Biochemist: A phenylalanine sits on a helix at this site, next to a loop carrying arginine, glutamine and glycine. The target is a DUF3173 domain-containing protein from Bacilli, and the design is an 86-residue minibinder.

The target sequence is: METKCDFMVNRAILIEMGFKPSQAARMIKESKTYLARVEGIDFYNNRQVGVVPSRVIEHLFHIQVAE

The starting binder is: PSAKEILAGMNDADIEELGLIIDLVVRRHFGMSLRRFAEMSYDNYKEEVEEELGEEAESFEEARKQLIRNLFIAYAPEAMELMKAQ

Folding the sequences together gives this model.
Amino acid sequence: METKCDFMVNRAILIEMGFKPSQAARMIKESKTYLARVEGIDFYNNRQVGVVPSRVIEHLFHIQVAE
Amino acid sequence: PSAKEILAGMNDADIEELGLIIDLVVRRHFGMSLRRFAEMSYDNYKEEVEEELGEEAESFEEARKQLIRNLFIAYAPEAMELMKAQ
């Protein structure tokens, strides 16, 4: 059974992983657009939301995000 | 009444009380406190508004209150159920 829960990722976590600040910001923005447009979760079409599920980051950018 | 109608009647103190309910929702669905969710979100929000749009970002506390409103709308049935239980 795969019981790994998504954890929420923000810009700061991506910077800690080694991404440049502008890259991290773009990754969050693209993830929000994907969630809103492709998955239909309109909550993410909202500038006050600045976290995204780790699964989306891993899917879009082909990386592994450690807790 | 709809979630938007309920929010229209809320002053700042009402929003803070709603935040206690929303904290339960955020912990259930995101695995963190509402304050932590808001803190993590504010970093990205401030960067976007100030660096990309050249605008003055709302304060953290104003952004947090707006996030409470947005979460109430997104999770309205669950939030309203919790409000009934007090």
């Amino acid at each position: 059974m795969e019981t790994k829960c998504d954890f929420m990722v923000n810009r700061a976590i991506l910077i800690e992983m080694g991404f440049k600040p502008s890259q991290a910001a773009r990754m969050i923005k693209e993830s929000k657009t994907y969630l809103a447009r492709v998955e239909g979760i309109d909550f993410y079409n909202n500038r006050q939301v600045g976290v995204v599920p780790s699964r989306v980051i891993e899917h879009l950018f082909h990386i592994q995000v450690a807790e | 009444p709809s979630a938007k109608e309920i929010l229209a009647g809320m002053n700042d103190a009402d929003i803070e009380e709603l935040g206690l309910i929303i904290d339960l929702v955020v912990r259930r669905h995101f695995g963190m406190s509402l304050r932590r969710f808001a803190e993590m979100s504010y970093d990205n929000y401030k960067e976007e508004v100030e660096e990309e749009l050249g605008e003055e970002a709302e304060s953290f506390e104003e952004a947090r209150k707006q996030l409470i409103r947005n979460l109430f709308i997104a999770y309205a049935p669950e939030a309203m159920e919790l409000m009934k239980a007090q």

Structural biologist: Every structure and binding effect here comes from computation, with no measurement behind it. Each variant edits the best binder so far, the incumbent, and is compared with it.

Biochemist: Binder L53, in helix 3, only grazes target R47. How does L53V affect affinity?

Structural biologist: No discernible effect is predicted. Valine grazes the same arginine, so shortening the side chain probably changes little at the interface. The starting design remains the incumbent.

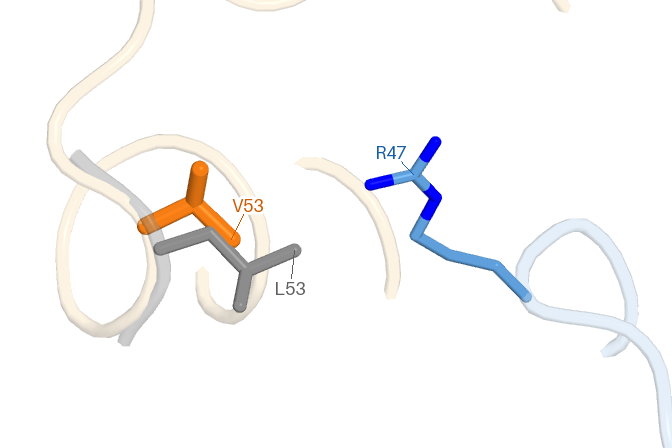
L53V beside target R47, with the old side chain in gray, the new one in orange and the target residue in blue. Only one of the repeated predictions is pictured each time, with dashes for its possible hydrogen bonds; the description keeps to bonds found in a majority of the models.

Biochemist: Binder F30 rests on target M8, and binder Y45 on target R47 and Q48. Is F30S+Y45E likely to strengthen binding?

Structural biologist: No, it is predicted to weaken it. The serine scarcely reaches target M8, F43 and Y44, and the glutamate only brushes target Q48. Other contacts come and go. Losing aromatic surface is a plausible cause, but this pair cannot tell us which edit matters.

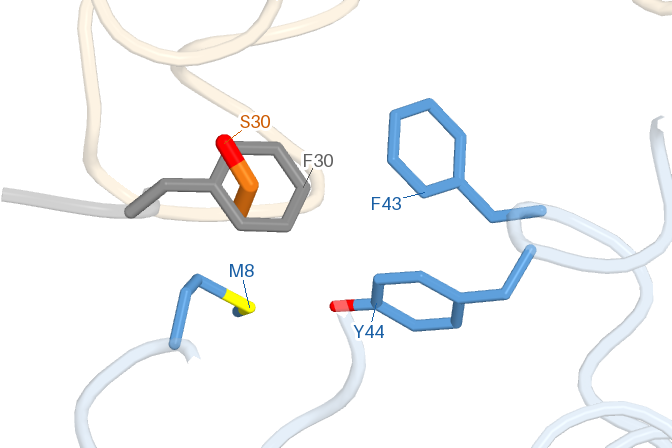
F30S with target M8, F43 and Y44.

Biochemist: In helix 3, binder F37 lies against target F43 and V51. Binder M40 contacts target N10 and V51, with a backbone hydrogen bond to that asparagine. How would you sum up F37Y+M40S?

Structural biologist: A large predicted decline. The tyrosine keeps target V51 but loses F43, and the serine retains only the backbone bond. Both edits bring hydroxyls to a largely hydrophobic patch, which probably favors nonpolar cover, though their effects are not separated.

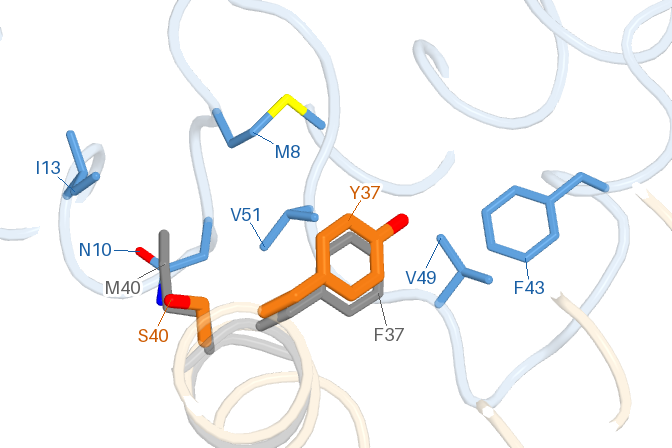
F37Y+M40S with target M8, N10, I13, F43, V49 and V51.

Biochemist: Binder S41, also in helix 3, nestles against target V49 and G50 and hydrogen-bonds to the glycine's backbone. Does S41Q cost us anything?

Structural biologist: Yes, a great deal of predicted binding is lost. The binder cannot be placed reliably, so there are no new contacts to describe. I infer that glutamine is too long for such a close approach to the target's backbone.

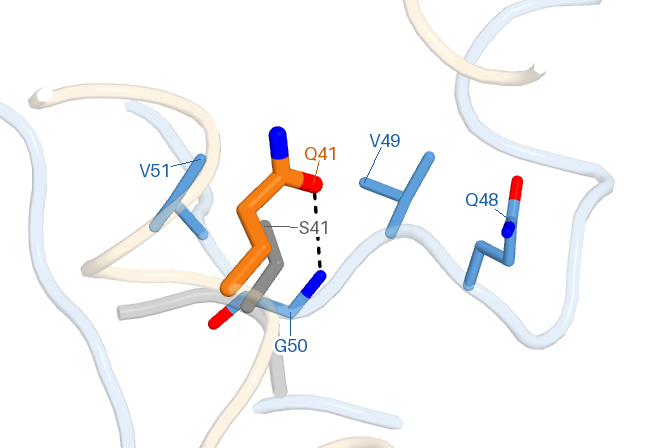
S41Q with target Q48, V49, G50 and V51.

Biochemist: Take that serine again, along with binder Y45, which lies on target R47 and Q48. If we make S41M+Y45D, do we lose affinity?

Structural biologist: Yes, predicted affinity falls steeply, again without a trustworthy bound arrangement. Methionine is bulkier than serine and lacks its hydroxyl, which fits the idea of a tight spot, although the aspartate may contribute too.

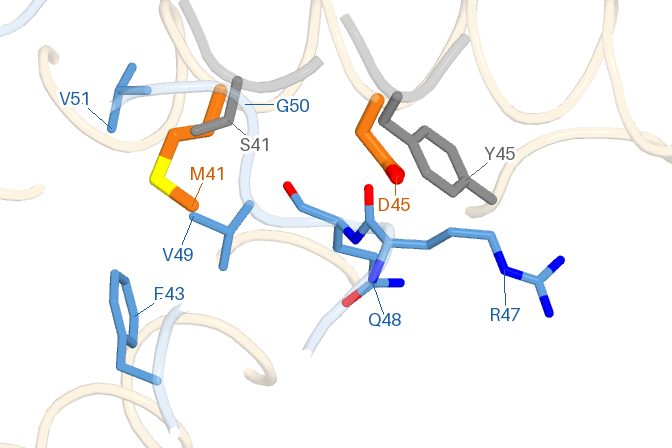
S41M+Y45D with target F43, R47, Q48, V49, G50 and V51.

Biochemist: Binder E58, in a loop, hydrogen-bonds to target Q48. Evaluate the effect of E58L.

Structural biologist: Predicted affinity increases, and this variant becomes the incumbent. Leucine only skims target Q48. Binder N70 now meets target N46, while binder N44 and E47 lose their packing against target G50 and R11, respectively. The binder may settle differently, but the contacts do not clearly explain the gain.

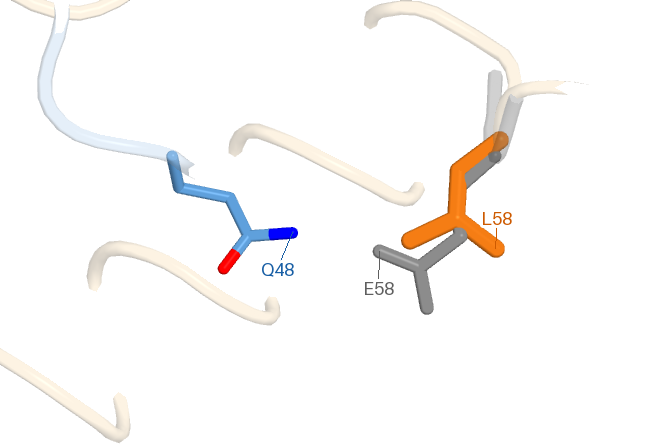
E58L with target Q48.

Biochemist: With that leucine skimming target Q48, and binder A74 in helix 4 touching target F43, is L58Y+A74F likely to strengthen binding?

Structural biologist: No, binding is predicted to be far weaker. The tyrosine hardly touches target Q48, the new phenylalanine contacts target I41 and F43, and binder N70 loses its packing with target N46. The larger ring might prop helix 4 away, though either edit could be responsible.

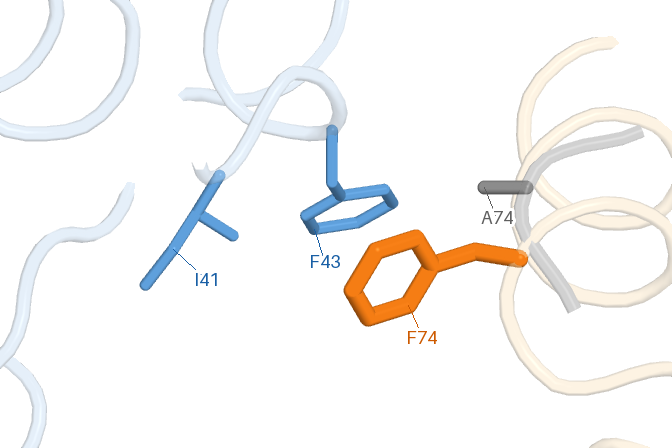
A74F with target I41 and F43.

Biochemist: Binder E47, in helix 3, forms a salt bridge with target R11. Give me the prediction for E47Y.

Structural biologist: Improvement. The tyrosine lies against target R11, P21 and A25. A broad ring can cover the arginine's hydrocarbon stem and the nonpolar residues nearby, which probably outweighs the lost charge pair. E47Y joins E58L in the incumbent.

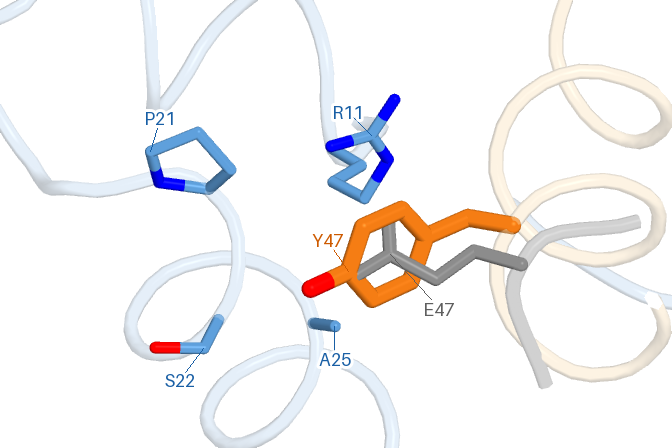
E47Y with target R11, P21, S22 and A25.

Biochemist: The binder's own V49, in helix 3, grazes target R47, and its L71, in helix 4, leans on target F43. Does V49A+L71A cost us any binding?

Structural biologist: No, it is predicted to gain binding, and both edits are carried forward. Each alanine keeps its predecessor's contact. Binder L67 now reaches target F43, binder F37 reaches target V49, and binder F30 shifts from target M8 to Y44. Less bulk may let the neighbors close in, but neither edit can take the credit alone.

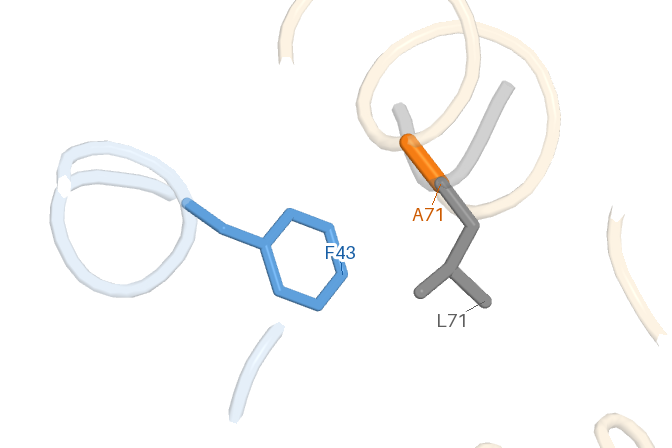
L71A with target F43.

Biochemist: Binder A71 now sits against target F43. If we make A71M, do we lose affinity?

Structural biologist: Yes, computed affinity falls, so alanine stays. Methionine still touches target F43, but the contacts just gained by binder F30, F37 and L67 disappear. They are absent with leucine too, which suggests that a small residue here leaves room for the surrounding surface to fit.

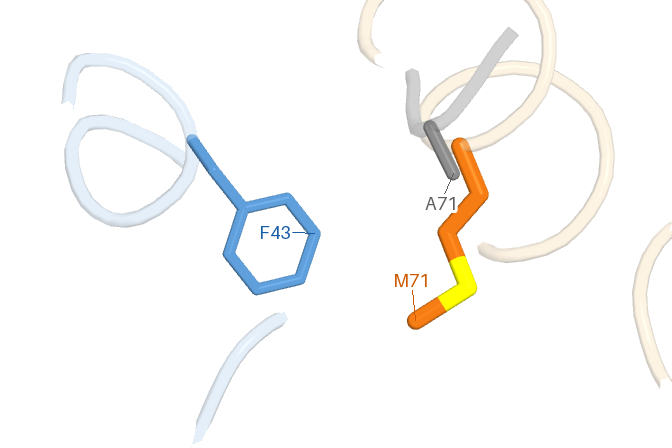
A71M with target F43.

Biochemist: Binder L67, in helix 4, contacts target F43 and Q48. What does L67I do to affinity?

Structural biologist: Nothing discernible in the prediction. Isoleucine keeps target Q48 and lets go of F43, while binder F30 regains target M8. That particular contact with the target's ring seems dispensable, and the incumbent stands.

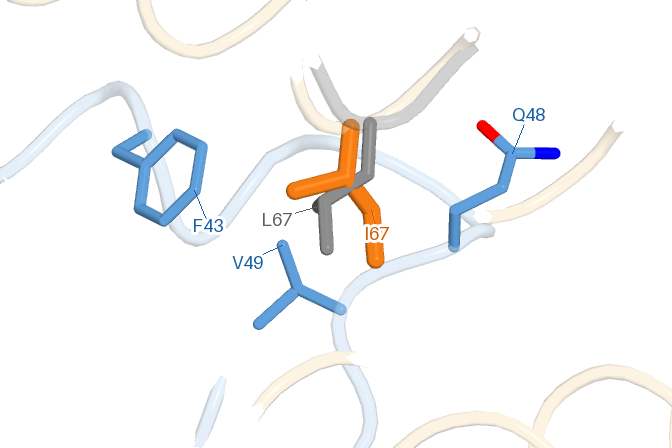
L67I with target F43, Q48 and V49.

Biochemist: Next door, binder Q66 also rests against target Q48. Is Q66R likely to strengthen binding?

Structural biologist: No, it is expected to be neutral. Arginine keeps that contact, probably because its long stem can lie where glutamine's does. Among other shifts, binder E48 gains a salt bridge with target R47, without a net benefit.

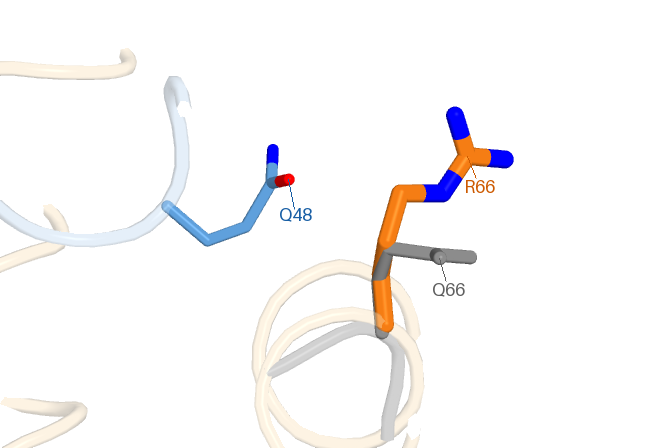
Q66R with target Q48.

Biochemist: Binder F30, in helix 2, lies against target F43 and Y44 in the incumbent. What is the predicted consequence of F30M?

Structural biologist: None. Methionine contacts both target rings, so a flexible hydrophobic chain can apparently stand in for an aromatic one here. The incumbent keeps its phenylalanine.

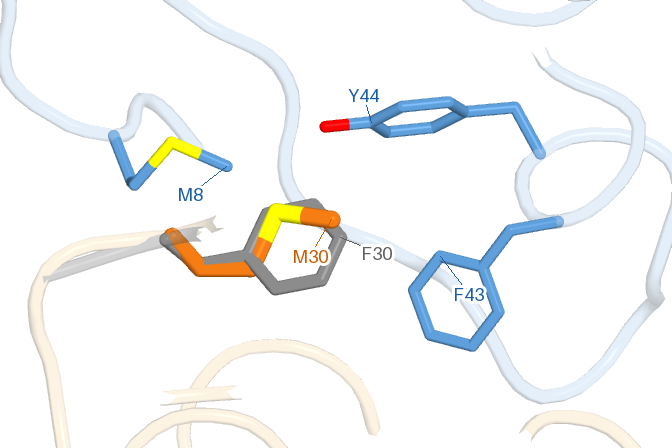
F30M with target M8, F43 and Y44.

Biochemist: Binder Y45 covers target R47 and Q48 from helix 3. Does Y45E on its own cost us anything?

Structural biologist: No cost; modelled binding holds, and the incumbent is unchanged. Glutamate lies along both residues and adds a hydrogen bond to target Q48, which may make up for the ring. This points toward F30S in the earlier F30S+Y45E decline, though the rest of the binder now differs.

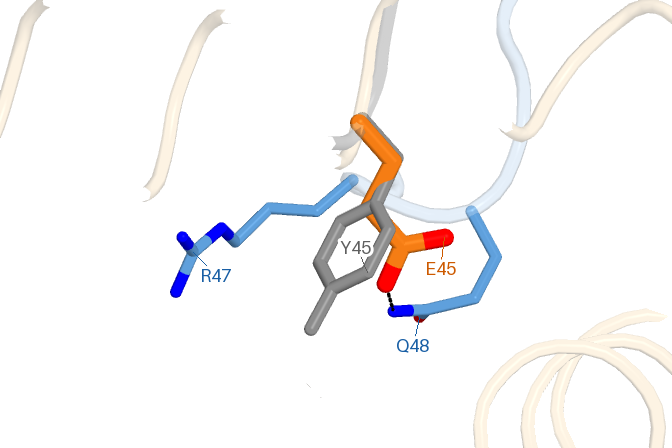
Y45E with target R47 and Q48.

Biochemist: Binder L53 still only brushes target R47. If we make L53E, do we lose affinity?

Structural biologist: No, predicted affinity stays about the same. Despite its opposite charge, glutamate makes only a glancing contact with the arginine and no salt bridge. With valine also neutral, this position looks peripheral.

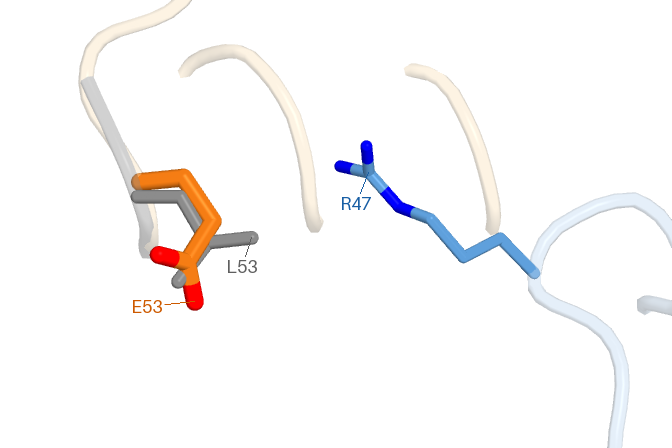
L53E with target R47.

Biochemist: Back to binder Q66, against target Q48. Evaluate the effect of Q66H.

Structural biologist: There is no discernible change in computed affinity. Histidine holds the same contact, while binder D43 packs against target R11 and binder E48 pairs with target R47. Glutamine, arginine and histidine fare alike, so the exact polar group probably matters little.

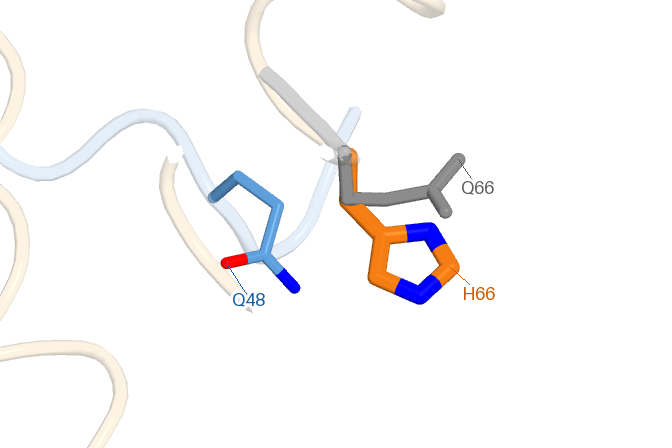
Q66H with target Q48.

Biochemist: Binder D43, in helix 3, has a salt bridge with target R11, and binder L67 touches target F43 and Q48. Is D43H+L67I likely to strengthen binding?

Structural biologist: No, the prediction is neutral. Histidine hydrogen-bonds to target R11 and lies against it and target A12, and binder N44 also meets that arginine. Isoleucine again keeps only target Q48. Since L67I alone is neutral, the new contacts plausibly offset the lost salt bridge.

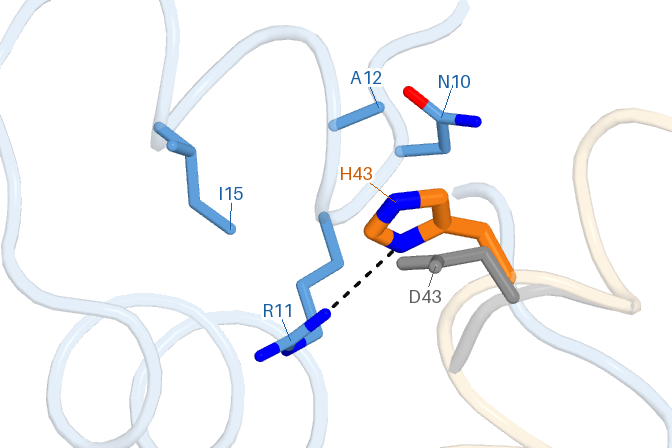
D43H with target N10, R11, A12 and I15.

Biochemist: Consider binder F30 again, on target F43 and Y44. What is the predicted consequence of F30Y?

Structural biologist: None. Tyrosine keeps both rings and adds target M8, while among other shifts binder M40 loses its packing against target N10. Phenylalanine, methionine and tyrosine all offer substantial nonpolar surface, which may be what this position needs.

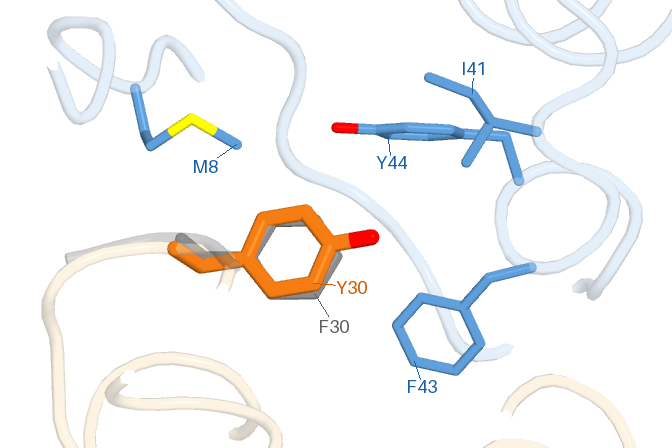
F30Y with target M8, I41, F43 and Y44.

Biochemist: Which design comes out best overall?

Structural biologist: The incumbent carrying E47Y+V49A+E58L+L71A. It is predicted to bind far better than the starting design, and its interface is modelled with confidence.

Its sequence is: PSAKEILAGMNDADIEELGLIIDLVVRRHFGMSLRRFAEMSYDNYKYEAEEELGEEALSFEEARKQLIRNAFIAYAPEAMELMKAQ

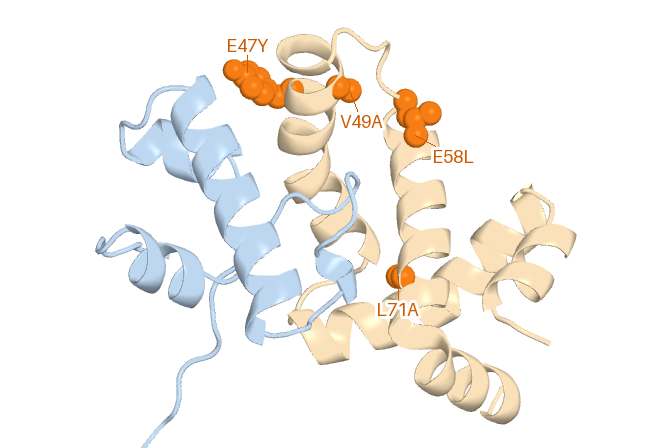
The whole final complex, with the target in pale blue, the binder in pale orange and the side chains that differ from the start as orange spheres.

Biochemist: So what does this target want from a binder?

Structural biologist: The predictions favor a close fit of helix 3 against the target's loop, with a small serine at binder position 41 hydrogen-bonding to the backbone of target G50. Beside it, they favor hydrophobic binder F37 and M40 over target V51, and a tyrosine at binder position 47 spanning target R11, P21, S22 and A25.

Around target F43, they favor alanine at binder position 71, probably a small residue at 74, and a sizeable, mostly nonpolar one at 30. Leucine is preferred to glutamate at binder position 58, for unclear reasons. Binder positions 43, 53, 66 and 67 tolerate the replacements tried, and 45 accepts glutamate.

The predictions argue against long side chains at binder positions 41 and 71. They also disfavor making binder 37 and 40 more polar together, putting aromatic rings at both 58 and 74, and pairing serine at 30 with glutamate at 45.